Mutating a minibinder against a death-on-curing family toxin

The target was a type II toxin-antitoxin system death-on-curing family toxin from Microbacteriaceae.

Target sequence: MTAFLSVEQVIAFHDEHSDAPLRDRGRLEAAVMRPQAEFGGVFAHPTLWAQAAALLHGIDRAQAFADGNKRTAWTSVVVFLAANGFALRLSQQEMFAFMKDVGSGAAGDVPEIALWLFEHAVPA

Starting binder sequence: MFKFLKLIVKEYSKQIEKVKDESPEALEFVLKNLLKYLKAFKRKARRKFGEDSEEVKIIEEIEEEVEN

The two are predicted to dock like this:
Amino acid sequence: MTAFLSVEQVIAFHDEHSDAPLRDRGRLEAAVMRPQAEFGGVFAHPTLWAQAAALLHGIDRAQAFADGNKRTAWTSVVVFLAANGFALRLSQQEMFAFMKDVGSGAAGDVPEIALWLFEHAVPA
Amino acid sequence: MFKFLKLIVKEYSKQIEKVKDESPEALEFVLKNLLKYLKAFKRKARRKFGEDSEEVKIIEEIEEEVEN
């Protein structure tokens, strides 16, 4: 059974590194719930990696906080994967470059992000 | 890439079997989402292995099956 993050956990992750306000709770809630999105009884994101990608992409795109959205998105995906038995094996340079590409769109949409996460994950 | 492609196809195949005789709307949703993955992986395989590569051909075969 997959462990999913709560909206309150993600807010706590943000507040550990930023004093910027939460401007749009609804957008954040939608982003945090994206991994669990369903239609007709089937998941939109049926693998852990697709769920992680949806979370990362969703929080970054929601821009629900006035600042710190990118770091919050990253921390959320790291914690989500850890709760489900995986760590990401990459350098700080790789992390920075990847999150820049997520923000610009160069990293692609959920499928491309999911593949990247899968390729850099190790059991933990 | 192909280890993850195999996982994706496996999980979507489970969903297809779950809904194919029950909900045309859910089946369409599942197939549309699987195609998104196949198209993304095809773009990546083309860049890495070339348009005429075996890797691209494998993805195209799966894509054709989904579209049927």

All structures and changes in binding described here were predicted by computer, and none was measured in an experiment.

The first variant changed Phe4 to Val in the binder's first helix, and it came out behind the starting design in the prediction. Phe4 had rested against a hydrophobic patch formed by the target's Trp49, Ala114, Leu115 and Phe118. With valine, the binder could not be placed reliably on the target, perhaps because such a small side chain could not cover that patch. The starting design remained the baseline.

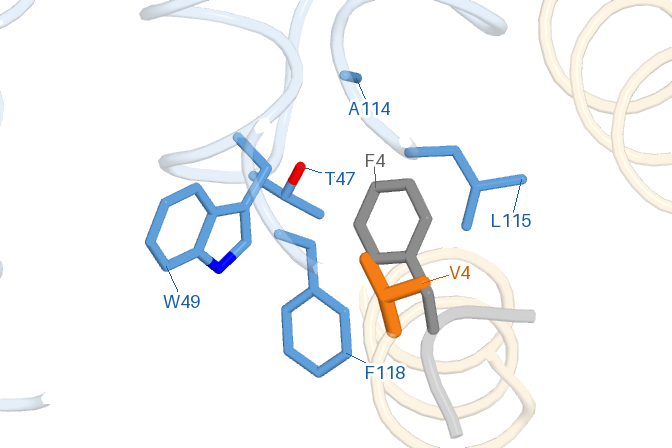
Phe4 to Val, with the old side chain in gray, the new one in orange, and the target's Thr47, Trp49, Ala114, Leu115 and Phe118 in blue. Here and below, any dashes link polar atoms that lie close in one sampled model; the text follows the consensus of the predictions, so the two can differ.

Leu31 to Lys, in the binder's second helix, was predicted to be advantageous. Neither side chain had a consistent contact with the target, so the contacts did not explain the gain. Lys31 became part of the baseline.

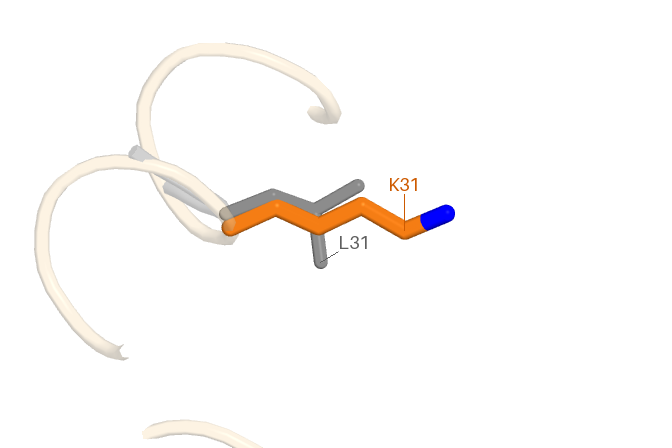
Leu31 to Lys, with no target residue near enough to be shown.

Lys3 to Arg, in the first helix, made little difference to the prediction. Both residues lay against the target's Phe118, and one long, positively charged side chain apparently served as well as the other. The baseline kept Lys3.

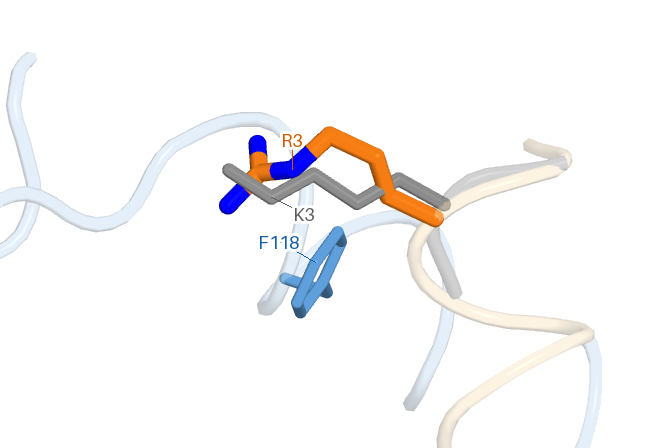
Lys3 to Arg beside the target's Phe118.

Tyr12 to Phe in the first helix was paired with Lys48 to Arg in the second, and the predicted effect was positive. The ring at position 12 stayed against the target's Pro46 without its hydroxyl. Arg48 just grazed the target's Glu119, where the lysine had found no regular partner. Elsewhere, the binder's Asn33 gained a hydrogen bond to the backbone of target Ala44 and its Lys36 met target Pro111, while its Val30 eased away from target Val42. Neither mutation was tested alone, so the credit could not be divided. Both were carried forward.

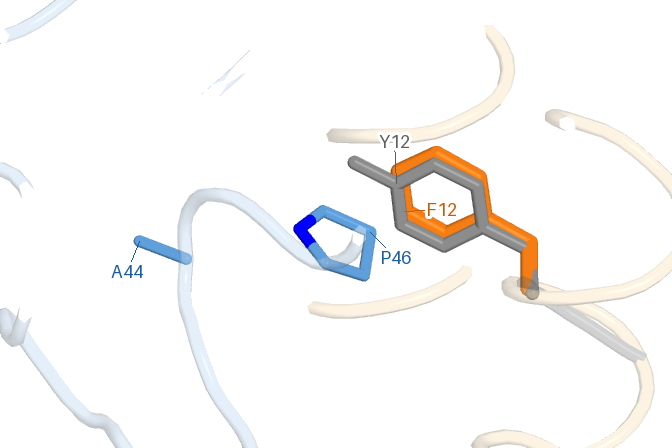
Tyr12 to Phe with the target's Ala44 and Pro46.

Arg43 to Ser, in the second helix, was predicted to be tolerated. It removed a salt bridge to the target's Glu112, and the binder's Ala26 also lost touch with target Gly40. That suggested the charge pair contributed little, as is common for salt bridges exposed to water. With nothing gained, Arg43 stayed.

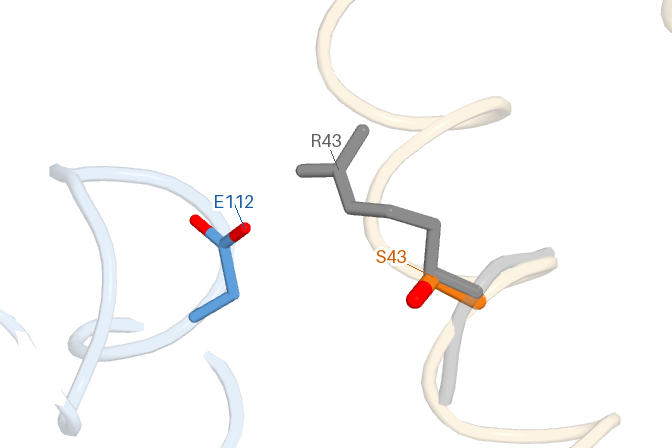
Arg43 to Ser near the target's Glu112.

Changing Lys3 to Phe gave what was expected to be a weaker binder than the baseline. The lysine had leaned on the target's Phe118, but the new ring found no lasting contact, although the binder's Val30 returned to target Val42. Since arginine had been accepted here, reaching Phe118 may have been easier for a flexible chain than for a rigid ring. The mutation was dropped.

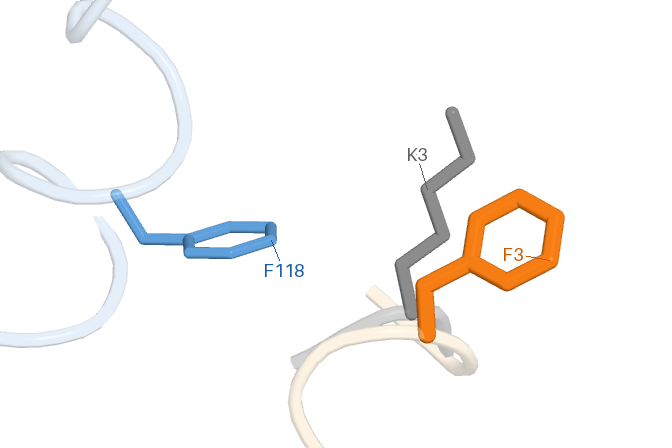
Lys3 to Phe with the target's Phe118.

Glu11 to Ala, in the first helix, came out level with the baseline in the prediction. The glutamate had touched the target's Thr47, whereas alanine touched the neighbouring Pro46. The binder's Val19 and Val30 picked up target Val42, its Asn33 traded the hydrogen bond to target Ala44 for simple packing, and its Lys36 left target Pro111. These shifts may have cancelled out, and Glu11 was retained.

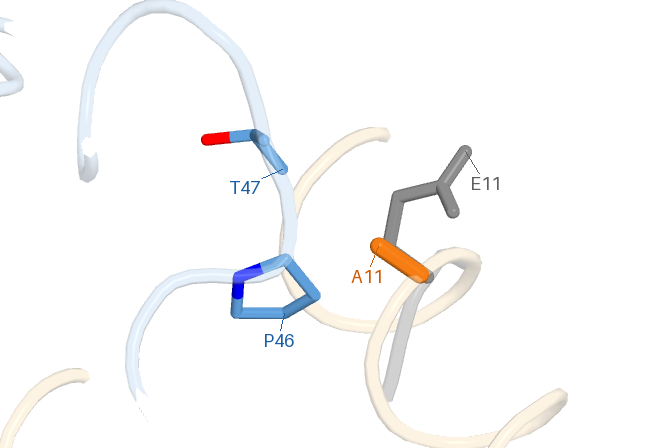
Glu11 to Ala next to the target's Pro46 and Thr47.

A variant combining Phe4 to Gln with Tyr37 to Phe, in the second helix, was predicted to be severely damaging. Gln4 still reached the target's Leu115 and Phe118 but no longer Trp49 or Ala114. Phe37 kept the tyrosine's contact with target Pro111 and added Ala50. The binder's Ile8 met target Thr47, its Lys44 formed a salt bridge with target Glu119, and its Lys36 left target Pro111. Given the earlier valine result, a polar amide on the hydrophobic patch was the likelier cause, though the two mutations were not separated. Neither was kept.

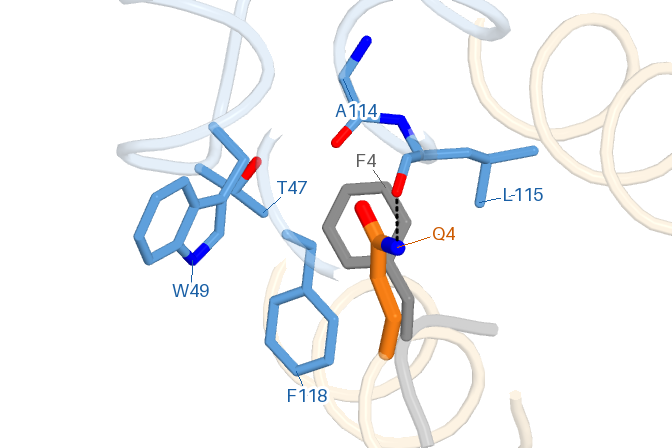
Phe4 to Gln among the target's Thr47, Trp49, Ala114, Leu115 and Phe118.

Gln15 to Phe in the first helix, together with Phe29 to Trp in the second, had a roughly neutral predicted effect. Gln15 had lain against Val42 and Pro46 in a target loop and hydrogen bonded to the backbone of Phe43. Phe15 gave up that bond but packed against the same residues. Trp29 held on to the target's Phe39 and Ala44 and lost Val42. The binder's Leu7, Glu11 and Lys18 gained contacts with target Trp49, Pro46 and Val42, respectively, and its Ala26 left target Gly40. Extra packing may have made up for the missing bond. The baseline did not change.

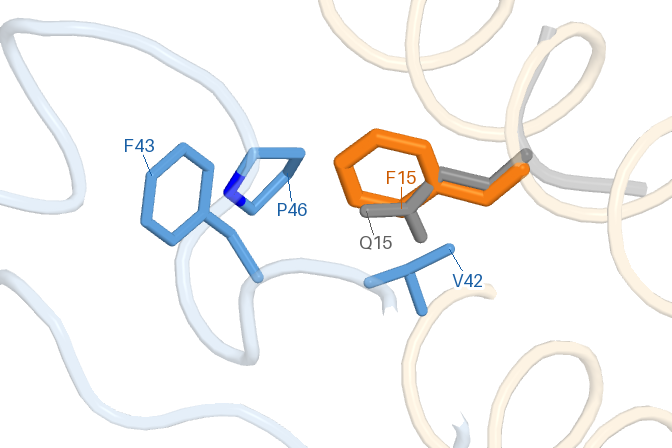
Gln15 to Phe with the target's Val42, Phe43 and Pro46.

With Gln15 to Thr, the design fell far behind in the prediction. Threonine kept only the contact with the target's Val42, losing Pro46 and the backbone bond to Phe43. The binder's Lys18 also lost its hydrogen bond to the backbone of target Gly41, and its Lys36 left target Pro111. Threonine was probably too short either to bond as glutamine had or to pack as broadly as phenylalanine. Gln15 stayed.

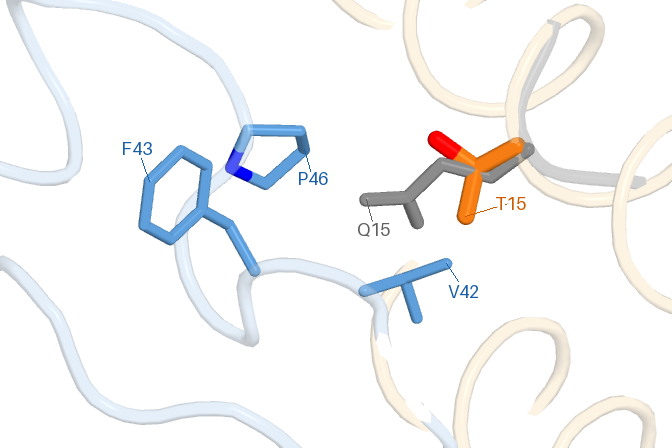
Gln15 to Thr beside the target's Val42, Phe43 and Pro46.

Lys3 to Val and Phe4 to Ser were made together, and the predicted effect was negative. Val3 still touched the target's Phe118, as did Ser4, but position 4 lost target Trp49, Ala114 and Leu115. The binder's Lys36 left target Pro111 as well. New contacts from the binder's Ile8 to target Thr47 and its Tyr37 to target Ala50 did not compensate, nor did a salt bridge from its Lys44 to target Glu119. Loss of the Phe4 ring was again a plausible cause, although Val3 could have contributed. Both mutations were discarded.

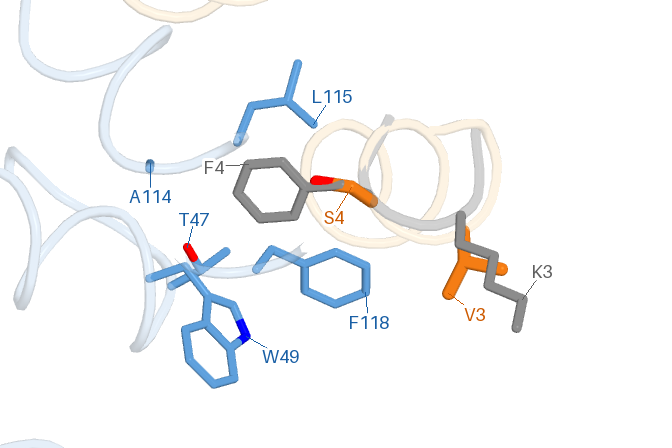
Phe4 to Ser and Lys3 to Val with the target's Thr47, Trp49, Ala114, Leu115 and Phe118.

The variant carrying Glu11 to Phe and Phe29 to Val was expected to be a much weaker binder. In the baseline, Glu11 had touched the target's Thr47, and Phe29 had covered target Phe39, Val42 and Ala44. The variant gave no trustworthy binding arrangement from which to read new contacts. Shrinking residue 29 may have removed support for the target loop, but the added bulk at position 11 could also have been responsible. The baseline stood.

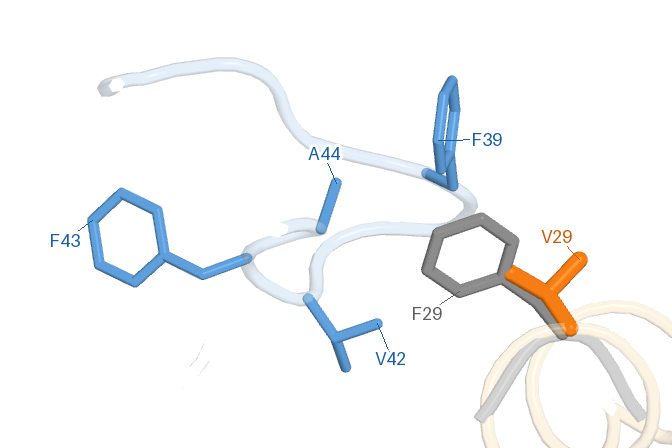
Phe29 to Val near the target's Phe39, Val42, Phe43 and Ala44.

Met1 to Leu, just ahead of the binder's first helix, was predicted to be tolerated. Either hydrophobic side chain sat against the target's Leu115, which probably explained why little changed. Met1 was retained.

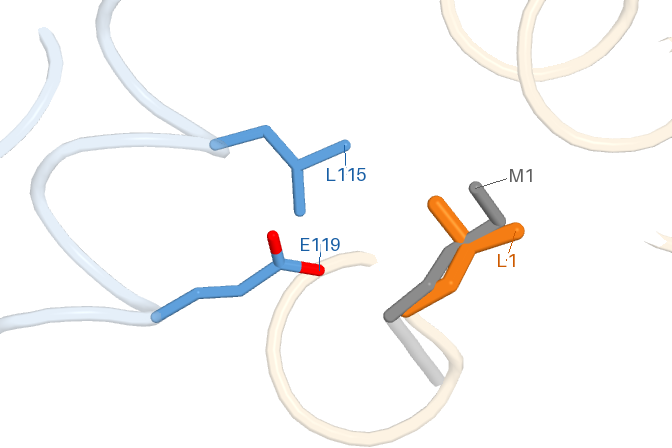
Met1 to Leu with the target's Leu115 and Glu119.

Val30 to Met, in the second helix, came out behind in the prediction. Valine had only brushed the target's Val42, and methionine made fuller contact. However, the binder's Leu7 lost target Thr47, and its Lys18 lost the backbone hydrogen bond to target Gly41. The longer side chain may have improved its own packing at the cost of the fit along the loop. It was not kept.

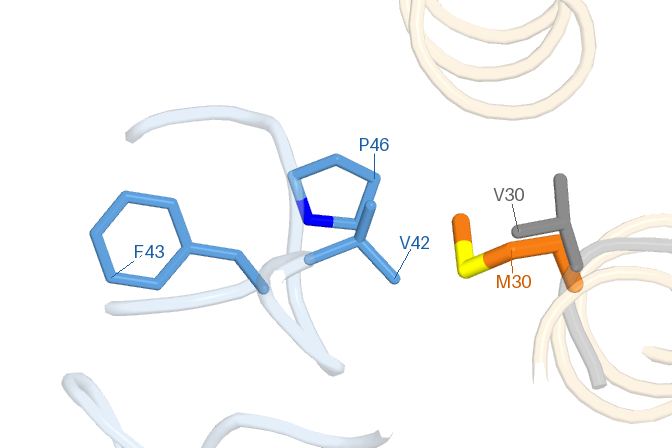
Val30 to Met beside the target's Val42, Phe43 and Pro46.

Lys44 to Val, also in the second helix, gave what was expected to be a stronger binder. Both residues rested on the target's Leu115, and the only other change was that the binder's Ala26 left target Gly40. A compact hydrophobic group may have suited the leucine better than a flexible, charged one, though the contacts alone did not show why. Val44 joined the baseline.

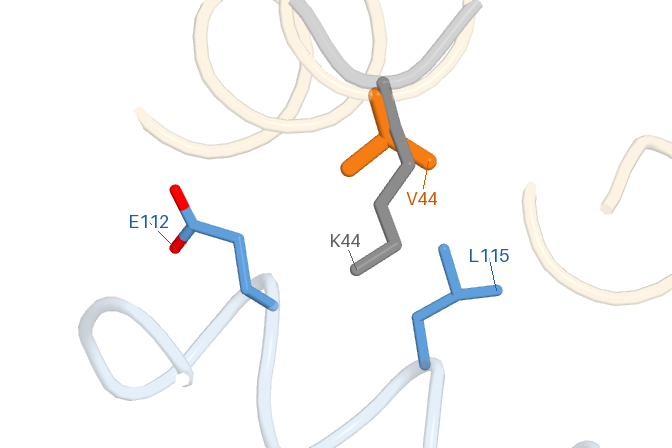
Lys44 to Val with the target's Glu112 and Leu115.

Gln15 to Ile was predicted to be damaging relative to this new baseline. Isoleucine kept the contact with the target's Val42 and also touched Pro46, but its side chain could not hydrogen bond to the backbone of Phe43. The bond from the binder's Lys18 to target Gly41 disappeared too. Like threonine, isoleucine branches close to the backbone, a shape that seemed to fit poorly here. Gln15 was retained.

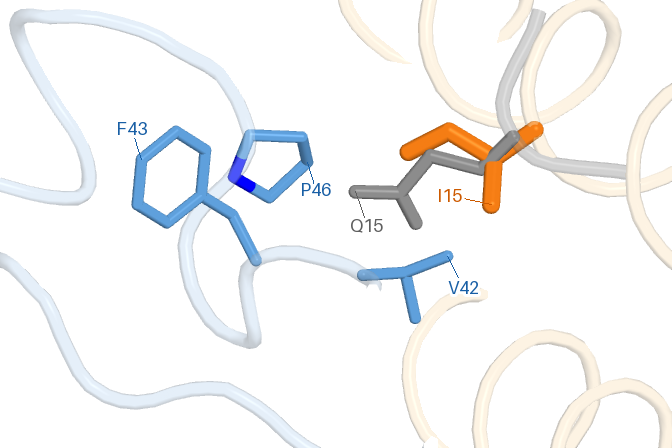
Gln15 to Ile near the target's Val42, Phe43 and Pro46.

The best design overall carried Tyr12 to Phe, Leu31 to Lys, Lys44 to Val and Lys48 to Arg. It came out far ahead of the starting design in the prediction, and its interface was modelled with confidence.

Final binder sequence: MFKFLKLIVKEFSKQIEKVKDESPEALEFVKKNLLKYLKAFKRVARRRFGEDSEEVKIIEEIEEEVEN

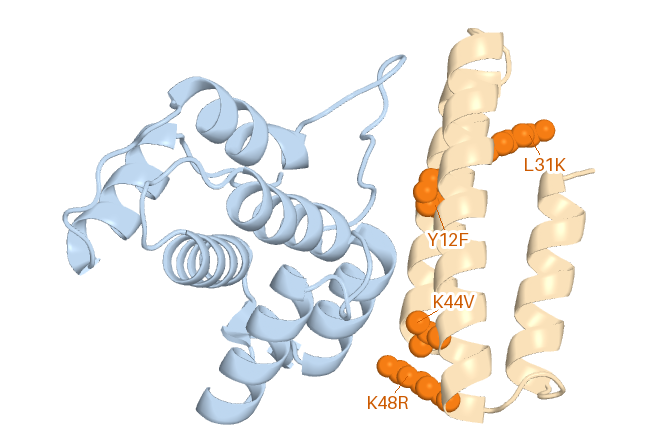
The whole final complex, with the target in pale blue, the binder in pale orange and the side chains that differ from the start as orange spheres.

Taken together, the predictions favored a large aromatic residue at binder position 4, covering the target's Trp49, Ala114, Leu115 and Phe118. Every variant with a smaller or polar residue there fell behind, although only valine was tested alone. Nearby, they favored lysine or arginine over phenylalanine at position 3, and valine over lysine at position 44.

Along the target loop from Phe39 to Thr47, the predictions favored glutamine at binder position 15 and lysine at 18, both hydrogen bonded to the target backbone. Phenylalanine at 15 was tolerated alongside tryptophan at 29. Aromatic rings at 12 and 29 appeared to suit this loop, though that evidence came from paired mutations. Threonine or isoleucine at 15 and methionine at 30 were the choices to avoid, and each came with loss of the Lys18 bond.

Binder positions 1, 11 and 43 each accepted a substitution with little predicted effect, and lysine was favored at 31 without any consistent target contact. In the final model, the binder's Lys36, Arg43 and Arg48 paired with the target's Asp109, Glu112 and Glu119, respectively. Yet the Arg43 bridge had been dispensable, and a new bridge had not rescued the variants lacking Phe4. The predictions therefore favored covering the hydrophobic patch and preserving the fit along the loop ahead of adding charge pairs.